# Side-chain replacements in a minibinder against a PIN-like protein

The target is a DUF5615 family PIN-like protein from Truepera sp.

Target sequence: MKFLTDEHIPPALLRGLLRERPKLDIAEVRKAGLVGKPDPLILERAAAEGRILITRDVSTMPDYAYARVKAGLPMPGVFIWRRKASIGEVLASLLLITAVSQEEEWDQQVIYVPLD

Starting binder sequence: MTEAEKRHRLLELIIEELGLDVDYRRMTNDDIHEYLRGHKRRMVARQAAYMAAGLTPDEATELEEAAQ

All structures and effects on binding described here are computed estimates, and none has been tested by experiment.

## Ile14 to Trp

In the starting binder, which is the first template, Ile14 of helix 1 rests against target Leu95 and Leu96. Checked in silico, its replacement with Trp looks like a large downgrade. The ring touches target Ala92 and Leu96, while binder Arg7, Leu13 and Leu18 lose contacts, suggesting that its bulk unseats the helix. Ile14 stays.

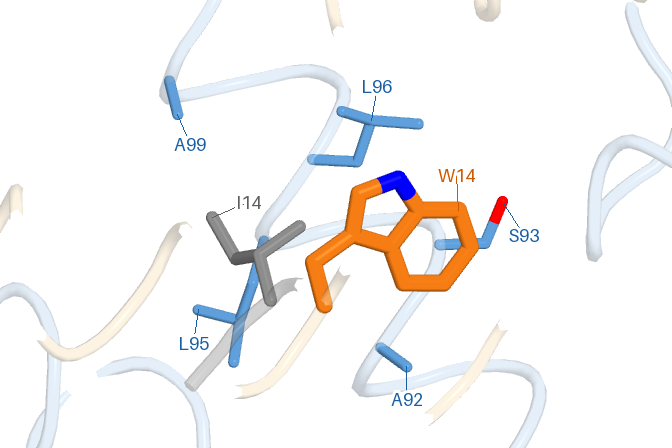
Ile14 to Trp, with the old side chain gray, the new one orange, and target residues, including Ala92, Leu95 and Leu96, blue. Here and below, any dashes link polar atoms that lie close in one sampled model; the text counts only contacts that most of the models share.

## His33 to Val

His33, on binder helix 2, lies against target Val100. With Val here, predicted affinity improves over the template. The contact persists, binder Leu36 now also reaches Val100, and binder Arg37 hydrogen-bonds to its backbone. A nonpolar side chain probably settles better against this hydrophobic spot. The mutant becomes the template.

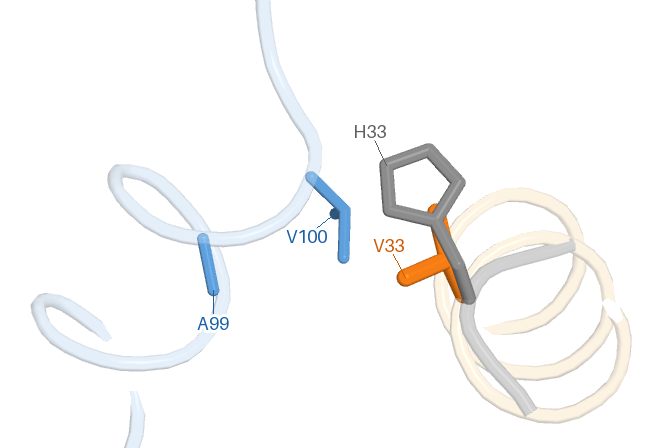
His33 to Val beside target Ala99 and Val100.

## Asp58 to Glu

Asp58, on binder helix 3, forms a salt bridge with target Arg82 and a hydrogen bond to the backbone of Arg83. The Glu form is predicted to grip the target about as tightly. Its longer side chain pairs with target Arg83 instead, apparently an even trade. Asp58 stays.

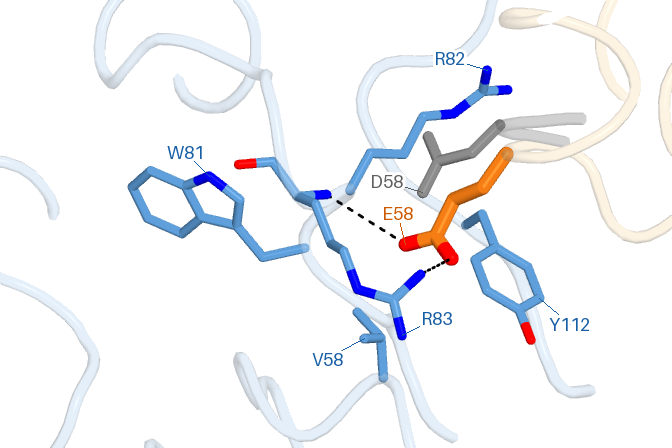
Asp58 to Glu beside target Arg82 and Arg83.

## Leu10 to Gln, Leu13 to Arg and Lys40 to Phe

Binder Leu10 touches target Arg21 and Leu95, and binder Leu13 touches target Glu20. Lys40, on binder helix 2, lies along target Leu96 and Trp106, hydrogen-bonds to Ser101 and pairs with Glu105. Together, the replacements make predicted binding much weaker.

Gln10 and Arg13 form polar contacts with target Glu20, and Phe40 trades the lysine's polar bonds for packing. Binder Val33, Leu36 and Val44 lose contacts, so the ring may displace helix 2, although its effect is not isolated. The template stands.

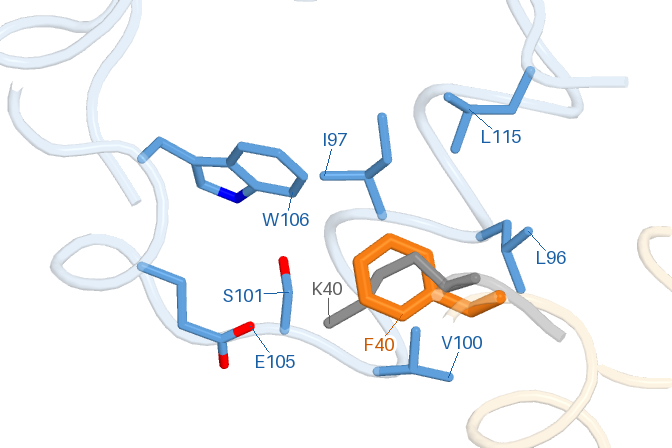
Lys40 to Phe among target Leu96, Val100, Trp106 and Leu115.

## Arg7 to Ile, Arg37 to Asn and Lys40 to Ile

Binder Arg7 and Arg37 hydrogen-bond to the target backbone at Ala99 and Val100, respectively, while Lys40 bonds to target Ser101 and Glu105. This mutant's modeled binding underperforms the template, and it is set aside. Asn37 preserves its backbone bond, but Ile7 loses steady contact and Ile40 offers only packing. The lost polar bonds may go uncompensated.

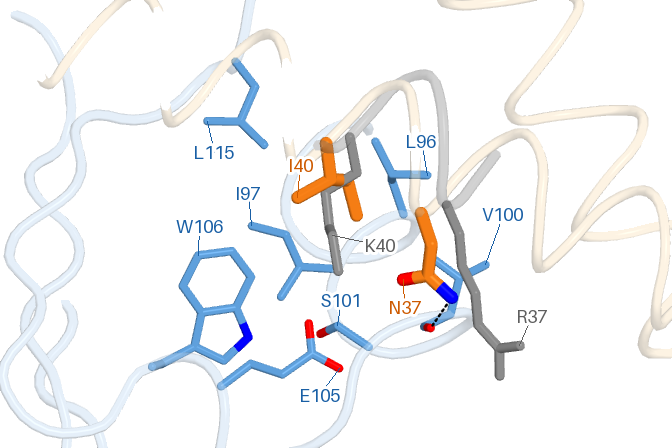
Lys40 to Ile and Arg37 to Asn near target Leu96, Val100 and Trp106.

## Val33 to Met

Binder Val33 sits against target Val100. Checked computationally, Met looks like a wash. It covers the same residue, although binder Arg37 loses its backbone hydrogen bond. The position seems to accept either nonpolar side chain, and Val33 stays.

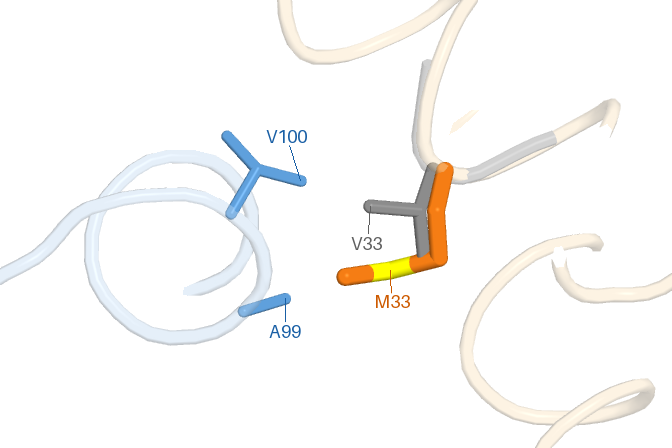
Val33 to Met beside target Ala99 and Val100.

## Leu36 to Val, Met43 to Leu and Gln47 to Tyr

Along binder helix 2, Leu36 touches target Leu96 and Val100, Met43 touches target Leu115, and Gln47 rests on target Tyr112 and hydrogen-bonds to its backbone. Predicted affinity falls far below the template's. The mutant cannot be placed reliably on the target, so no contacts are available to explain the loss. It is dropped.

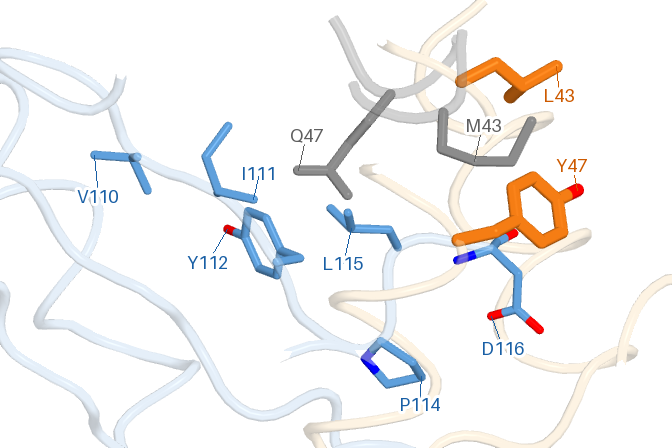
Gln47 to Tyr and Met43 to Leu, overlaid on the template's pose, near target Tyr112 and Leu115.

## Arg37 to Val

Binder Arg37 leans on target Val100 and bonds to its backbone. The Val form is expected to hold the target about as tightly. Packing survives without the hydrogen bond, which suggests that this bond contributes little. Arg37 stays.

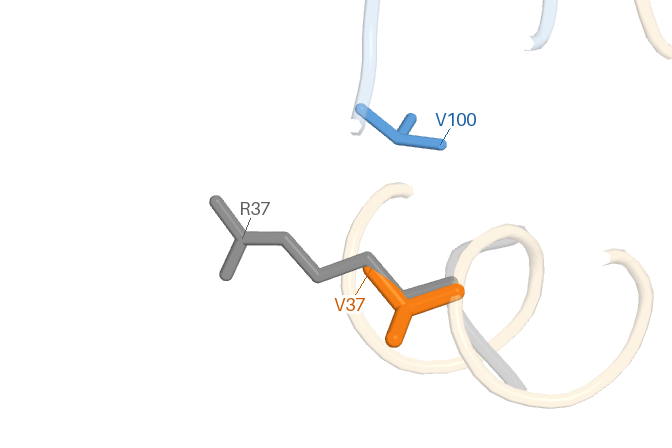
Arg37 to Val beside target Val100.

## Arg7 to Gln, Gln47 to Asn and Asp58 to Glu

These binder residues hydrogen-bond to the target backbone at Ala99, Tyr112 and Arg83, respectively. Replacing them makes computed binding much weaker, and the template stands.

All those bonds disappear, Asn47 touches target Ile111 instead, and binder Pro57 and Thr61 lose their bonds to target Arg82. Since Glu58 alone is roughly neutral, the cause probably lies in the other replacements or the combination. Asn47 may be too short to reach the backbone.

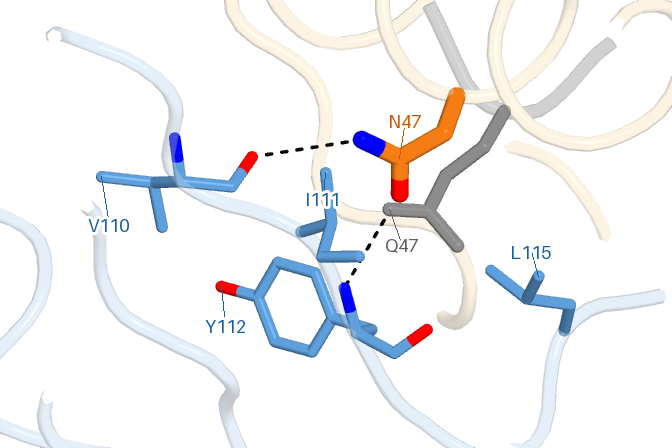
Gln47 to Asn beside target Ile111 and Tyr112.

## Lys40 to Met

Binder Lys40 runs past target Leu96 and Trp106 to bond with Ser101 and Glu105. The Met mutant's predicted binding outperforms the template. Met40 nestles among target Leu96, Ile97, Val100, Ser101 and Trp106. Binder Arg37 takes over the salt bridge to Glu105, and binder Arg46 bonds to the backbone of target Asp116. A flexible, uncharged chain probably suits this largely hydrophobic pocket better than a charged one. Met40 is carried forward.

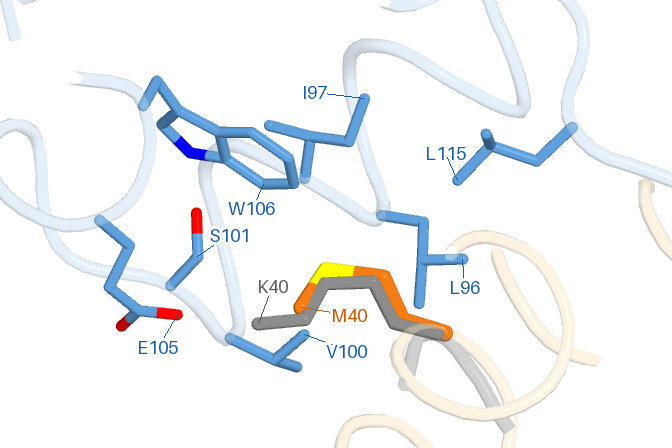
Lys40 to Met among target Leu96, Ile97, Val100 and Trp106.

## Met51 to His

Met51, on binder helix 2, touches target Tyr112. Checked in silico, His looks like an upgrade. It lies against target Tyr66 instead, and a favorable meeting of rings may outweigh the loss of binder Pro57's backbone bond to target Arg82. His51 joins the template.

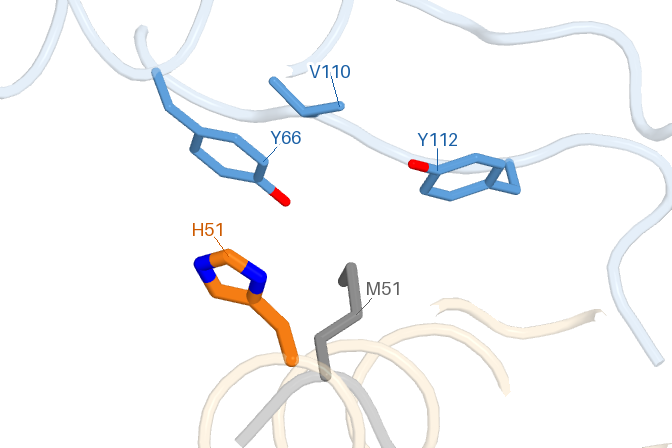
Met51 to His near target Tyr66 and Tyr112.

## Met40 to Tyr, Met43 to Tyr and His51 to Trp

On the binder, Met40 fills the pocket by target Trp106, Met43 touches target Leu115 and Asp116, and His51 meets target Tyr66. Modeled affinity diminishes sharply, and the template stands.

Tyr43 and Trp51 keep the same partners. Tyr40 loses target Ile97 and hydrogen-bonds to Glu105, which no longer pairs with binder Arg37. The larger rings may crowd the interface, but none can be blamed individually.

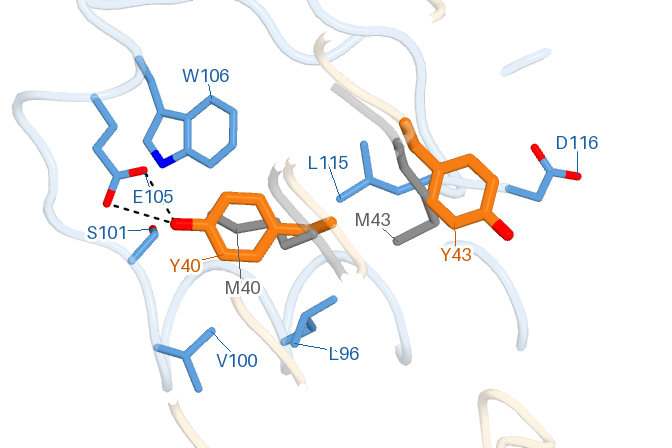
Met40 to Tyr and Met43 to Tyr near target Glu105, Trp106 and Leu115.

## Val33 to Phe, Met40 to Leu and His51 to Met

Binder Val33 touches target Val100, Met40 occupies the pocket, and His51 touches target Tyr66. This form is predicted to grip less tightly and is not kept. Phe33 retains its partner, Leu40 misses target Ser101, Met51 returns to target Tyr112, and binder Arg7 and Leu36 lose contacts. Undoing the favorable His51 replacement plausibly explains part of the decline.

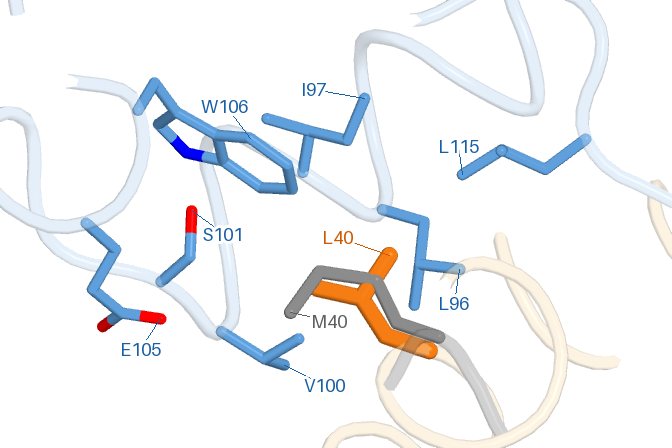
Met40 to Leu among target Leu96, Ile97, Ser101 and Trp106.

## Leu11 to Asp, Leu36 to Val and Arg37 to Met

On the binder, Leu11 grazes target Ala99, Leu36 covers target Leu96 and Val100, and Arg37 engages target Val100 and Glu105. The replacements make predicted binding far weaker, so the template stands.

The binder shifts, rearranging the contacts of helix 1. Asp11 has no stable partner, Val36 keeps its neighbors, and Met37 packs without polar bonds. A charge in place of Leu11 may disturb the helix, though this is not tested alone.

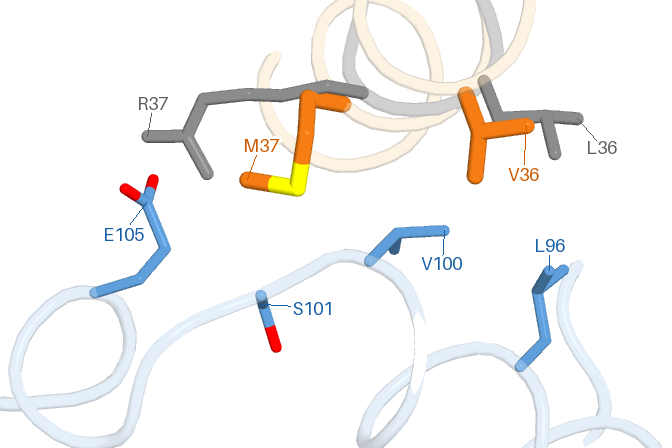
Arg37 to Met and Leu36 to Val near target Leu96, Val100 and Glu105, with the template overlaid on the new pose.

## Ile32 to Leu, His39 to Tyr and Thr61 to Glu

Ile32 and His39 of binder helix 2 make no lasting target contact, while Thr61 of helix 3 hydrogen-bonds to target Arg82. The mutant's computed binding outperforms the template, and all three replacements are carried forward.

Tyr39 reaches target Leu96 and hydrogen-bonds to Asp116, Glu61 forms a salt bridge with target Arg82, and Leu32 still lacks a partner. Tyr39 and Glu61 are the likelier contributors, but their shares are unknown.

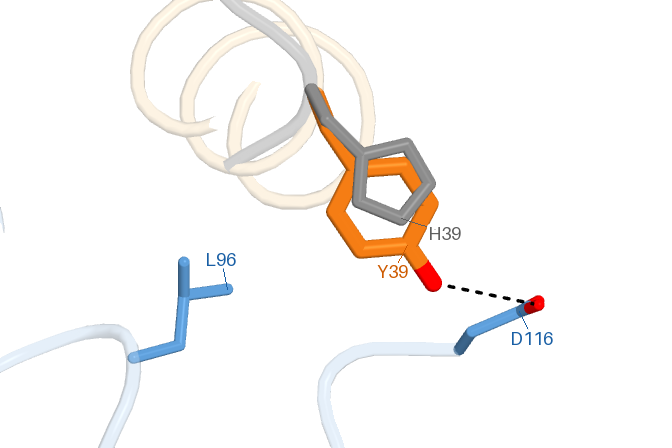
His39 to Tyr near target Leu96 and Asp116.

## Gln47 to Phe

Binder Gln47 rests on target Tyr112 and bonds to its backbone. Checked computationally, Phe looks like a large downgrade. The ring touches target Ile111, Tyr112 and Leu115 but cannot form the hydrogen bond, and binder Thr56 and Asp58 lose contacts. Added packing apparently cannot substitute for this polar anchor, consistent with the mutants carrying Tyr or Asn here. Gln47 stays.

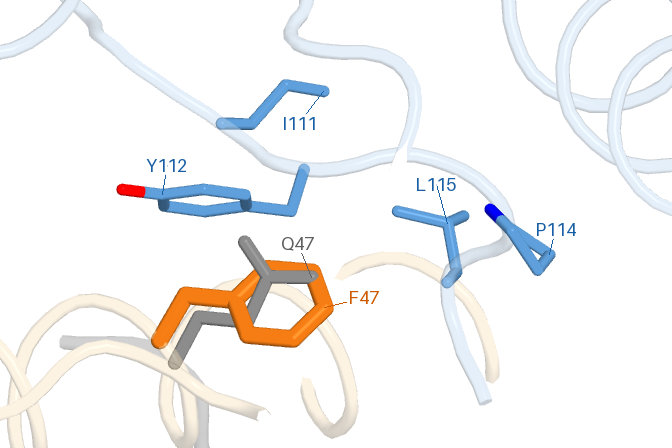
Gln47 to Phe near target Ile111, Tyr112 and Leu115.

## Glu17 to Ala

Glu17, on binder helix 1, only brushes target Ala92. With Ala, predicted affinity is essentially retained. The contact remains marginal, so this side chain probably matters little. The template keeps Glu17.

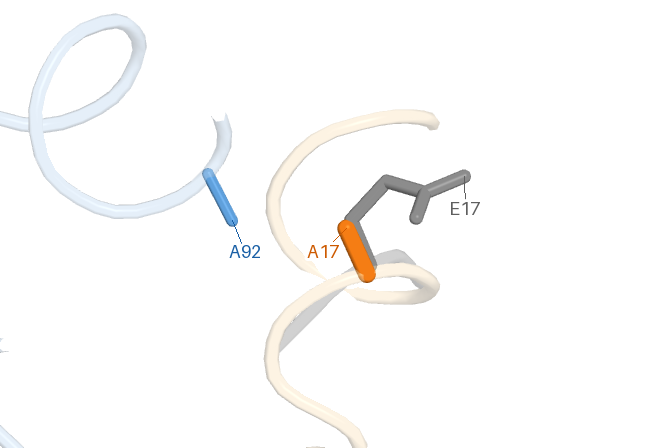
Glu17 to Ala beside target Ala92.

## Arg41 to Lys

Arg41, on binder helix 2, makes glancing contact with target Glu105. The Lys form is modeled to grip about as tightly. Lys41 has no steady partner, as might be expected at the interface edge, and a new hydrogen bond from binder His51 to target Tyr66 brings no evident gain. Arg41 stays.

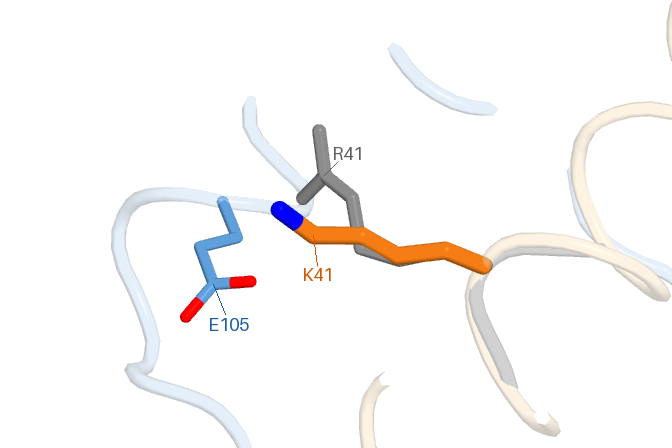
Arg41 to Lys near target Glu105.

## Leu13 to Phe

Binder Leu13 lies against target Glu20. The Phe mutant's predicted binding falls short of the template's. The ring meets target Ala92, Leu95 and Leu96 instead, while binder Pro57 loses its packing against target Arg82. These contacts do not clearly explain the decline. Leu13 stays.

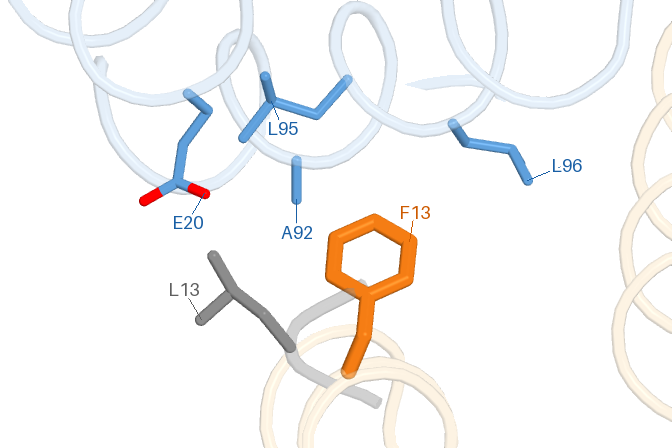
Leu13 to Phe near target Glu20, Ala92, Leu95 and Leu96.

## The final design and what the target favors

The best design is the last template, which combines His33 to Val, Lys40 to Met, Met51 to His, Ile32 to Leu, His39 to Tyr and Thr61 to Glu. Its interface is modeled with confidence, and its predicted binding is far better than the starting binder's.

Final binder sequence: MTEAEKRHRLLELIIEELGLDVDYRRMTNDDLVEYLRGYMRRMVARQAAYHAAGLTPDEAEELEEAAQ

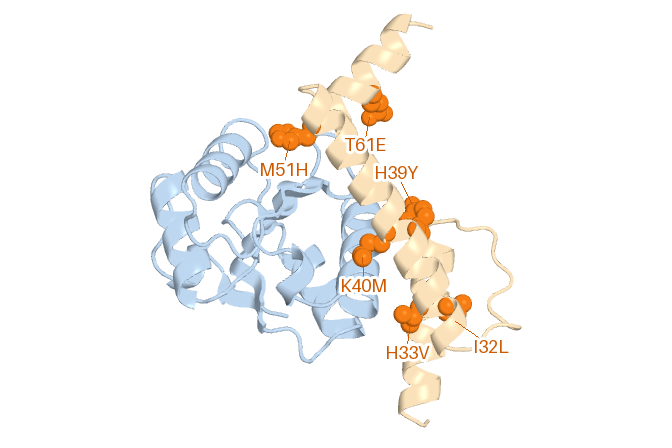
The final complex, with the target pale blue, the binder pale orange and the side chains that differ from the start as orange spheres.

The predictions favor nonpolar coverage of the target surface around Leu96, Val100, Trp106 and Leu115. Binder Ile14, Leu18, Leu36, Met43 and Val44 supply it, together with Val or Met at position 33 and a flexible Met in the pocket at position 40.

Around this core, they favor binder Gln47 bonded to the backbone of target Tyr112, and binder His51 against target Tyr66. Acidic side chains at binder positions 58 and 61 complement target Arg82, and binder Tyr39 links target Leu96 and Asp116, although Tyr39 and Glu61 are supported only as part of a group. Binder positions 17, 37 and 41 tolerate the single replacements tried.

The predictions disfavor Phe at binder positions 13 and 47 and Trp at 14. Aromatic rings at position 40 are also suspect, though seen only in combined mutants. Overall, they favor side chains that fit the available space and preserve the Gln47 hydrogen bond over those that merely add bulk.